# Mutating a nanobody against cytochrome c6 PetJ

The target was cytochrome c6 PetJ from Acaryochloris: MLKLFRVSMALSRKAGLWVGLILMWLGVNLAPAWAASPGDGAVLFETYCAGCHPKGGNIIRRRKTLKLKSLQRDGYDTLAPVINLITQGQNNMPGFADQLNDTQIETVAQFVLEQASNNWK

The starting nanobody, numbered sequentially rather than by an antibody scheme: DVQLVESGGGLVQPGGSLRLSCAASGFTFSIPVMGWFRQAPGKEREFIGAIIVPVDLAFYAVSVKGRFTISRDNSKNTLYLQMNSLRPEDTAVYYCAARDRSRSDDDTGFDYWGQGTLVTVSS

Computed backbone of the complex, before any changes:
């Protein structure tokens, strides 16, 4: 028992160091790429949307803004229609299903609705 | 300063193809969006398509989807418009445009415009 335990603990300590290093490497590499907090909606919006929708505007279709009045007029003032629009696109707006996963699409959709309710402050 | 120069316009028969180029120079920052517009005689300027530069995602107006393709050569800082199956209604002056990086104003469209290149589709 004790002799086998000491050999197992020695191998376990060396393997534990390698597992710990691997987990630190994975944790460092994974955390910046896959955070799904409310702050990630702003990052996703800046990366994918703000080029065309700065401050909730629209540089291509000036009347089709992300301001609350426009969203309400066009039926995009609730979450599900916005998720569908981001996923599939419409008219001049591309779909993002190949660039963003379902969680990211929902996160940026929530960010848009939150910003629209706050007049994009 | 930023300059955009279009080239490749000309006369082409219906059903033909033409490739436009937009040479970009003077950029000291990453460009978030580049696009193509056209203006036919007596008409308003029309959006053709654009590319979201950081993610290399192109998208198109319904009138040209499936016929026109936007691509970029980052090594040459050049935007392309490949136009296939051309029709007489595609006759216009074609403009390249780019958005400034970090614009915070929601009232602005594209910030930089080329001089245009004429495309004539006629038999």
């Amino acid at each position: 028992m004790l002799k086998l335990f000491r050999v197992s603990m020695a191998l376990s300590r060396k393997a534990g160091l390698w597992v710990g290093l691997i987990l630190m490497w994975l944790g460092v590499n994974l955390a910046p790429a896959w955070a799904a907090s409310p702050g990630d909606g702003a990052v996703l919006f800046e990366t994918y949307c703000a080029g065309c929708h700065p401050k909730g505007g629209n540089i291509i279709r000036r009347r089709k803004t992300l301001k609350l009045k426009s969203l309400q007029r066009d039926g995009y003032d609730t979450l599900a229609p916005v998720i569908n629009l981001i996923t599939q696109g419409q008219n001049n707006m591309p779909g993002f299903a190949d660039q963003l996963n379902d969680t990211q699409i929902e996160t940026v959709a929530q960010f848009v609705l939150e910003q629209a309710s706050n007049n994009w402050k | 300063d930023v300059q955009l120069v279009e080239s490749g316009g000309g006369l082409v028969q219906p059903g033909g193809s033409l490739r436009l180029s937009c040479a970009a120079s003077g950029f000291t920052f990453s460009i978030p969006v580049m696009g193509w517009f056209r203006q036919a005689p007596g008409k308003e300027r029309e959006f053709i398509g654009a590319i979201i530069v950081p993610v290399d995602l192109a998208f198109y107006a319904v009138s040209v989807k499936g016929r026109f393709t936007i691509s970029r050569d980052n090594s040459k800082n050049t935007l392309y418009l490949q136009m296939n199956s051309l029709r007489p209604e595609d006759t216009a002056v074609y403009y390249c445009a780019a958005r400034d990086r970090s614009r915070s104003d929601d009232d602005t469209g594209f910030d930089y415009w080329g001089q245009g290149t004429l495309v004539t589709v006629s038999s």

All structures and binding outcomes here were computed, and none was measured in an assay.

## Design 1: V to T at position 33, R to Y at position 103

In the binder, V33 of CDR1 rested against target G51 and C52, while R103 of CDR3 grazed target P54. Basically, the pair pushed predicted binding downward, so the starting design remained the parent. T33 hydrogen-bonded to the G51 backbone but left C52, Y103 found no lasting partner, and binder I52 lost target F96. This design alone could not separate the two mutations.

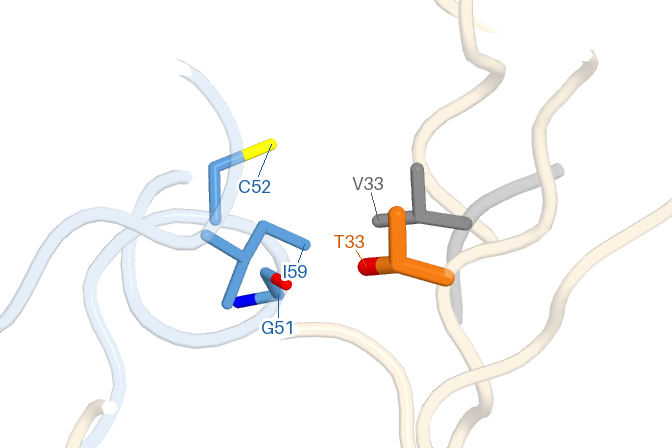
V to T at position 33 near target G51, C52 and I59, with the old side chain gray, the new one orange and the target blue. Here and below, any dashes link polar atoms that lie close in one sampled model; the discussion ignores those that don't recur across predictions.

## Design 2: I to F at position 52

Binder I52, in CDR2, lay against target F96. With F swapped in, the nanobody ended up a weaker predicted binder than the parent. The ring met target Y48 and G51 instead, while binder V33 lost target C52 and binder L57 lost target P94. The added bulk probably displaced its neighbors.

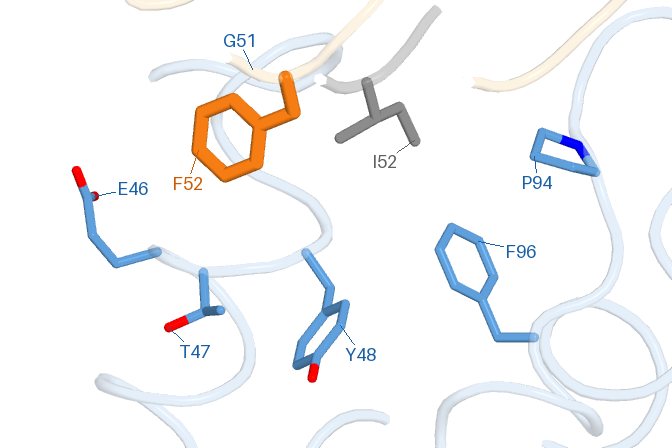
I to F at position 52, with target Y48, G51 and F96.

## Design 3: L to W at position 57

Binder L57, also in CDR2, touched target P94, F96 and Q99. Introducing W lowered predicted binding. W57 kept those partners and added target G95, so the contacts did not explain the decline.

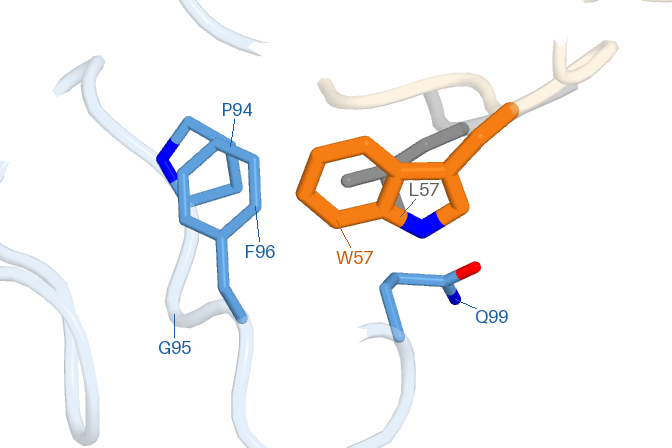
L to W at position 57, with target P94, G95, F96 and Q99.

## Design 4: L to Y at position 57

The same leucine, against target P94, F96 and Q99, became tyrosine. In the model, this mutation seemed favorable to binding, and the design became the parent. Y57 preserved the packing and hydrogen-bonded to the backbone of target G95. Tyrosine probably suited this loop by pairing a flat packing surface with a well-placed donor.

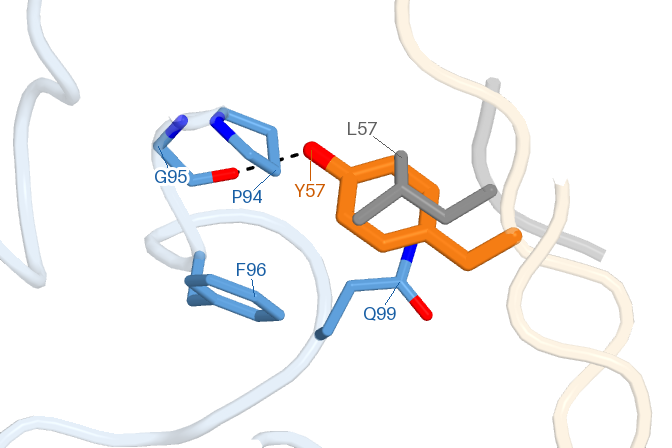
L to Y at position 57, with target P94, G95, F96 and Q99.

## Design 5: Y to N at position 57, F to W at position 59

Binder Y57 lay along the target's P94 loop, and its CDR2 neighbor F59 touched target I60, N92 and P94. Against the target, the variant was predicted to perform far worse than the parent. No reliable binding geometry emerged. Asparagine may have been too short, tryptophan too large, or both.

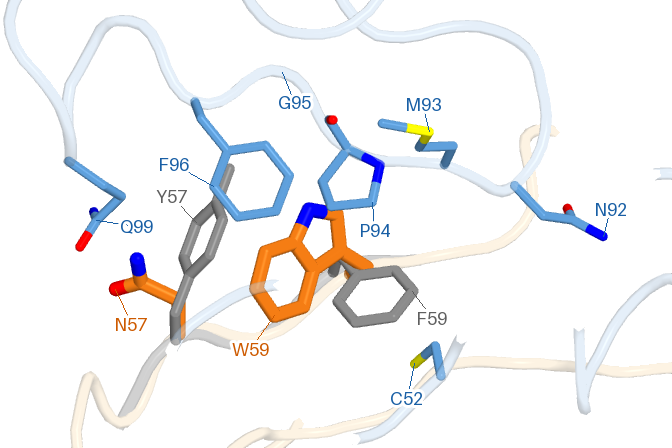
F to W at position 59 and Y to N at position 57, overlaid on the parent's pose near target N92, P94 and F96.

## Design 6: V to T at position 55, Y to Q at position 57, F to L at position 110

Binder V55 touched target Y48, Y57 held the P94 loop, and F110 in CDR3 met target I59. Together, the mutations pushed predicted binding sharply downward. The nanobody could not be placed with confidence. Each mutation removed nonpolar or aromatic surface, a plausible cost that could not be assigned to any one.

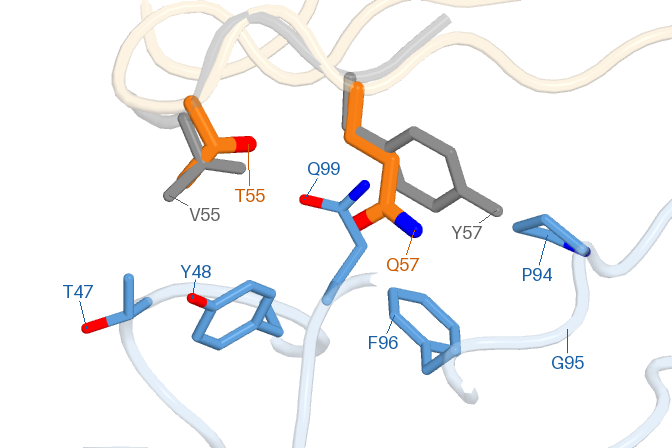
Y to Q at position 57 and V to T at position 55, overlaid on the parent's pose near target Y48, P94 and F96.

## Design 7: R to K at position 99, D to P at position 107

In CDR3, R99 touched target G51, P54 and I59 and hydrogen-bonded to the G51 backbone. Binder D107 only brushed target P54, I59 and R62. With both swapped in, the nanobody ended up a stronger predicted binder and became the parent. K99 retained only I59, while P107 settled against target P54. Proline may have steadied CDR3, although neither mutation was tested alone.

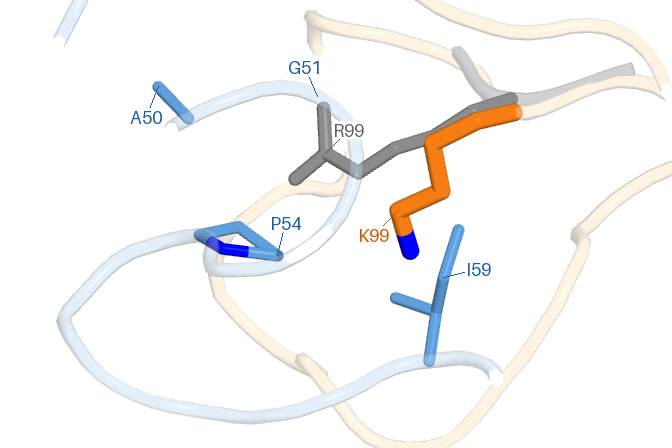
R to K at position 99, with target G51, P54 and I59.

## Design 8: V to I at position 55, Y to I at position 57

Binder V55 met target Y48, while Y57 engaged target P94, G95, F96 and Q99. Introducing both isoleucines greatly lowered predicted binding. I55 still touched Y48, but I57 kept only Q99. The lost packing and hydrogen bond made position 57 the likelier cause.

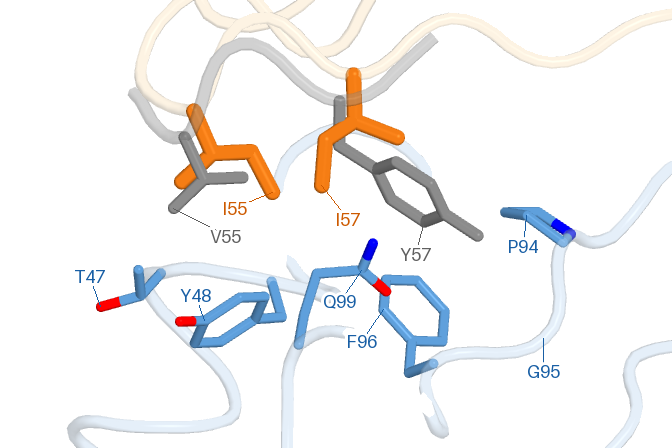
Y to I at position 57 and V to I at position 55, with target Y48, P94, F96 and Q99.

## Design 9: P to K at position 54, V to I at position 55, T to Y at position 108

The binder's P54 grazed target T47, its V55 touched target Y48, and its T108 skimmed target N58, I59 and R62. Placed in the parent, the combination seemed favorable to modelled binding and was carried forward. K54 rested on T47, I55 stayed on Y48, and Y108 lay against target R62 and T65. Binder P107 also gained a main-chain hydrogen bond with target N58. Fuller packing by both loops probably helped, though the individual contributions were unresolved.

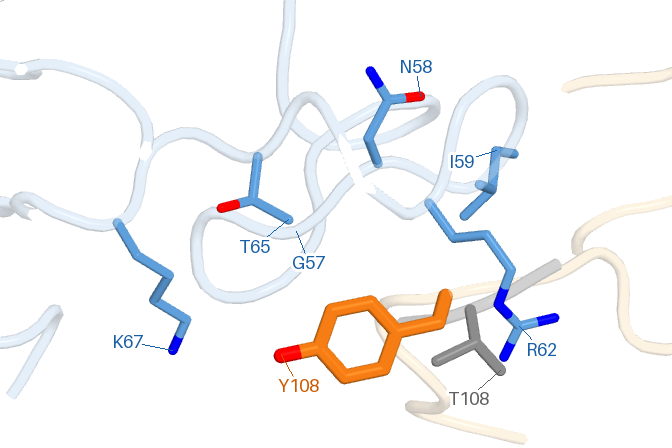
T to Y at position 108, with target N58, I59, R62 and T65.

## Design 10: I to K at position 52

Binder I52 still leaned on target F96. The lysine variant was predicted to perform far worse than the parent. It gave no trustworthy pose, possibly because a charge was costly to bury in this nonpolar spot.

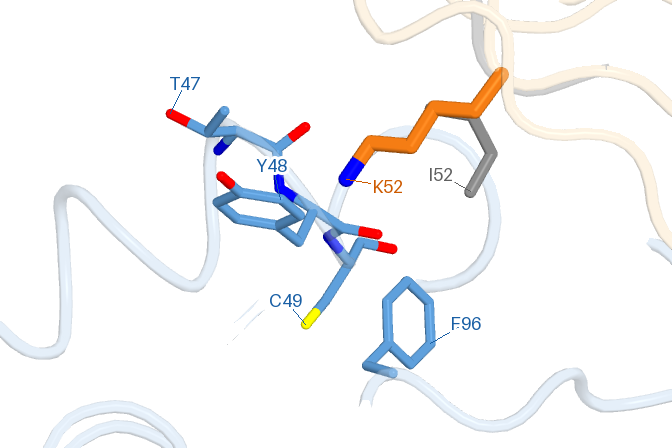
I to K at position 52, overlaid on the parent's pose near target Y48 and F96.

## Design 11: K to E at position 99

Binder K99 touched target I59. Basically, reversing its charge pushed predicted binding downward. E99 kept I59 and added target G51, while binder F59 reached target C52 and binder P107 reached target K55. However, P107 lost its hydrogen bond with target N58, which may have outweighed the extra packing.

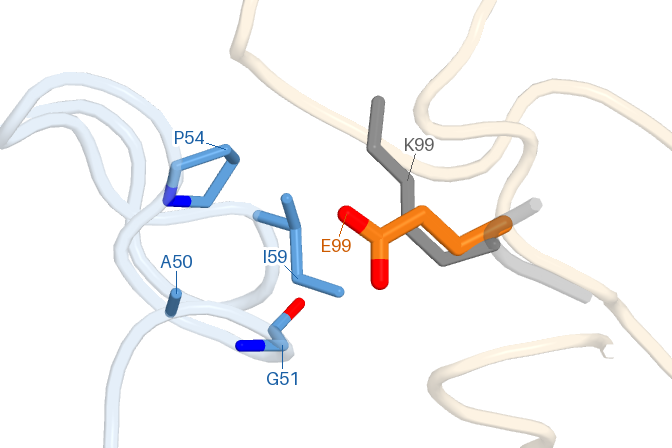
K to E at position 99, with target G51, P54 and I59.

## Design 12: D to N at position 105, Y to S at position 108

Binder D105 formed a salt bridge with target K55, and Y108 covered target R62 and T65. Introducing both mutations left predicted binding essentially intact, and the parent was retained. N105 scarcely reached K55, and S108 kept only R62. Neither the salt bridge nor the ring appeared essential.

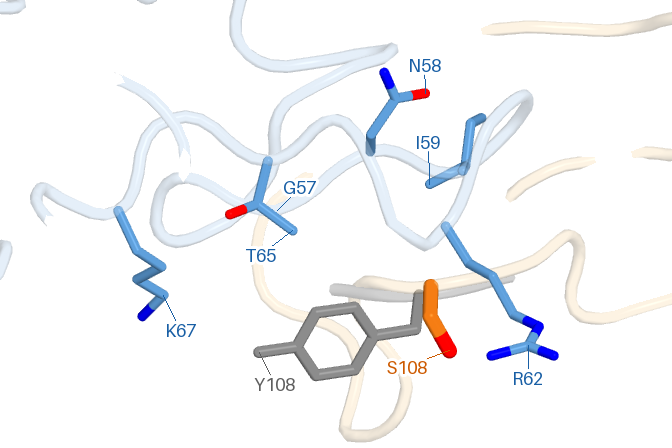
Y to S at position 108, with target R62 and T65.

## Design 13: Y to N at position 57, R to H at position 101

Binder Y57 held the P94 loop, while R101 in CDR3 touched target A50 and formed a salt bridge with target E46. The pair seemed strongly unfavorable to computed binding. N57 only brushed target P94 and Q99, and H101 shifted to target P54. Binder I52 lost target F96, although binder F59 gained target C52. Losing the loop contacts, the salt bridge or both probably explained the drop.

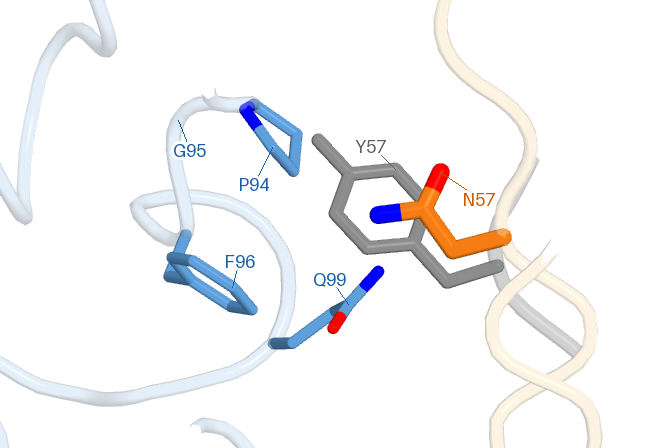
Y to N at position 57, with target P94, G95, F96 and Q99.

## Design 14: K to P at position 54, Y to K at position 57

Binder K54 touched target T47, and Y57 engaged target P94, G95, F96 and Q99. The variant was predicted to perform on par with the parent, which was kept. The restored proline made no lasting contact. K57 reproduced tyrosine's packing and hydrogen bond and added a salt bridge with target D98. Reach and a donor thus seemed more important than aromaticity, though the mutations could have offset each other.

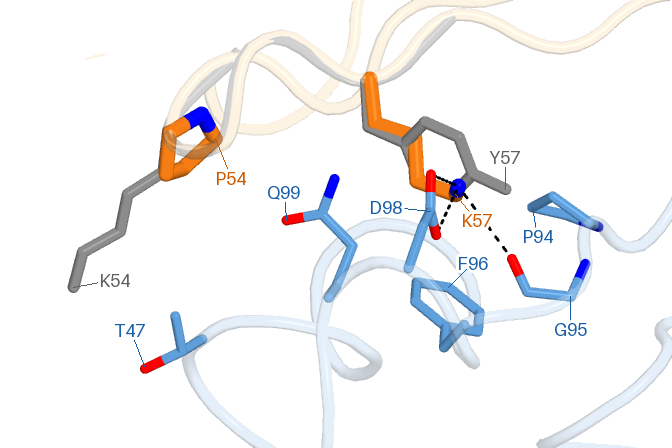
Y to K at position 57 and K to P at position 54, with target T47, G95, F96 and D98.

## Design 15: V to T at position 33

Binder V33 now touched target G51, C52 and I59. With T swapped in alone, the nanobody ended up a weaker predicted binder. As in design 1, T33 hydrogen-bonded to the G51 backbone and lost C52. The bond apparently did not repay the cost of desolvating a hydroxyl and giving up nonpolar packing.

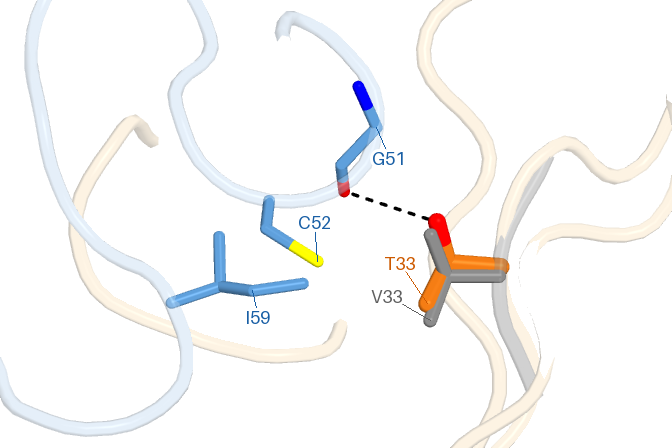
V to T at position 33, with target G51, C52 and I59.

## Design 16: K to L at position 99, R to K at position 101, G to W at position 109

Binder K99 touched target I59, R101 engaged target E46 and A50, and G109 grazed I59. Introducing these mutations lowered predicted binding steeply. Without a dependable pose, no contacts could explain the result. Replacing flexible glycine with bulky tryptophan may have distorted CDR3, but the other mutations could also have contributed.

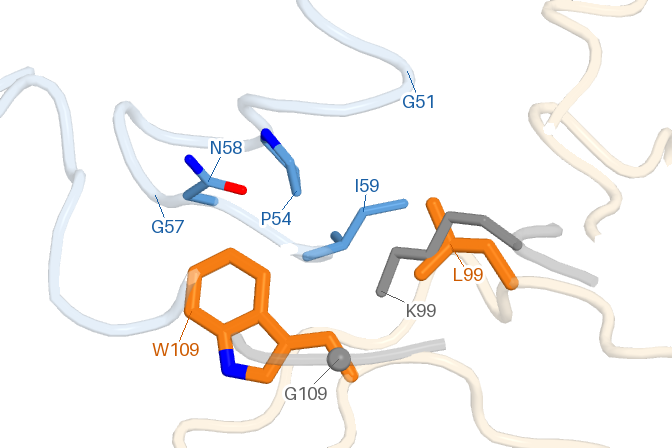
G to W at position 109 and K to L at position 99, overlaid on the parent's pose near target P54, N58 and I59.

## Design 17: F to I at position 59, Y to R at position 108

Binder F59 touched target I60, N92 and P94, and Y108 met target R62 and T65. Placed in the parent, the pair seemed highly unfavorable to predicted binding. The new isoleucine kept only P94, and binder I52 lost target F96. R108 made a backbone hydrogen bond with R62 but brought like charges together. Reduced packing and repulsion were both plausible causes.

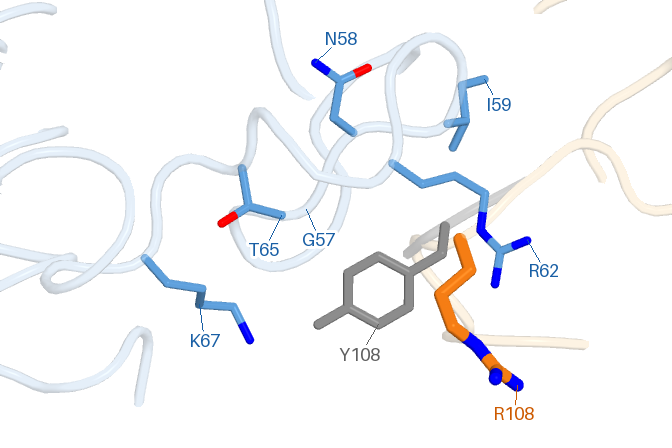
Y to R at position 108, with target R62, T65 and K67.

## The final design

Design 9 was the best overall, with a confidently modelled interface and far better predicted binding than the start. It carried P to K at position 54, V to I at 55, L to Y at 57, R to K at 99, D to P at 107 and T to Y at 108.

Its sequence was: DVQLVESGGGLVQPGGSLRLSCAASGFTFSIPVMGWFRQAPGKEREFIGAIIVKIDYAFYAVSVKGRFTISRDNSKNTLYLQMNSLRPEDTAVYYCAAKDRSRSDDPYGFDYWGQGTLVTVSS

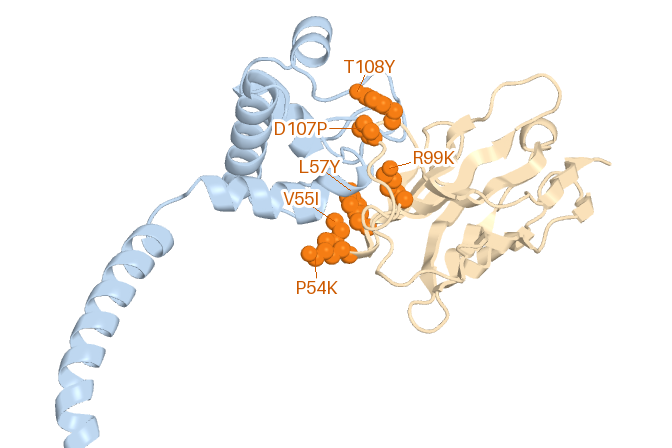
The final complex, with the target pale blue, the binder pale orange and side chains that differ from the start as orange spheres.

## What this target wanted from a binder

The predictions favored nonpolar packing: binder V33 on target G51 and C52, I52 on F96, I55 on Y48, and phenylalanines 47, 59 and 110 around target I59, I60, N92 and P94. At position 57 they favored a long side chain that could both pack and hydrogen-bond to target G95, as Y and K did.

In CDR3, they favored K99 together with P107, and the best design retained R101 opposite target E46. Positions 54, 105 and 108 appeared more tolerant.

The predictions argued against threonine at 33, a ring or positive charge at 52, tryptophan at 57 and an acid at 99. Evidence from combined mutations also cautioned against N, Q or I at 57, replacing F59, and a positive charge at 108 beside target R62.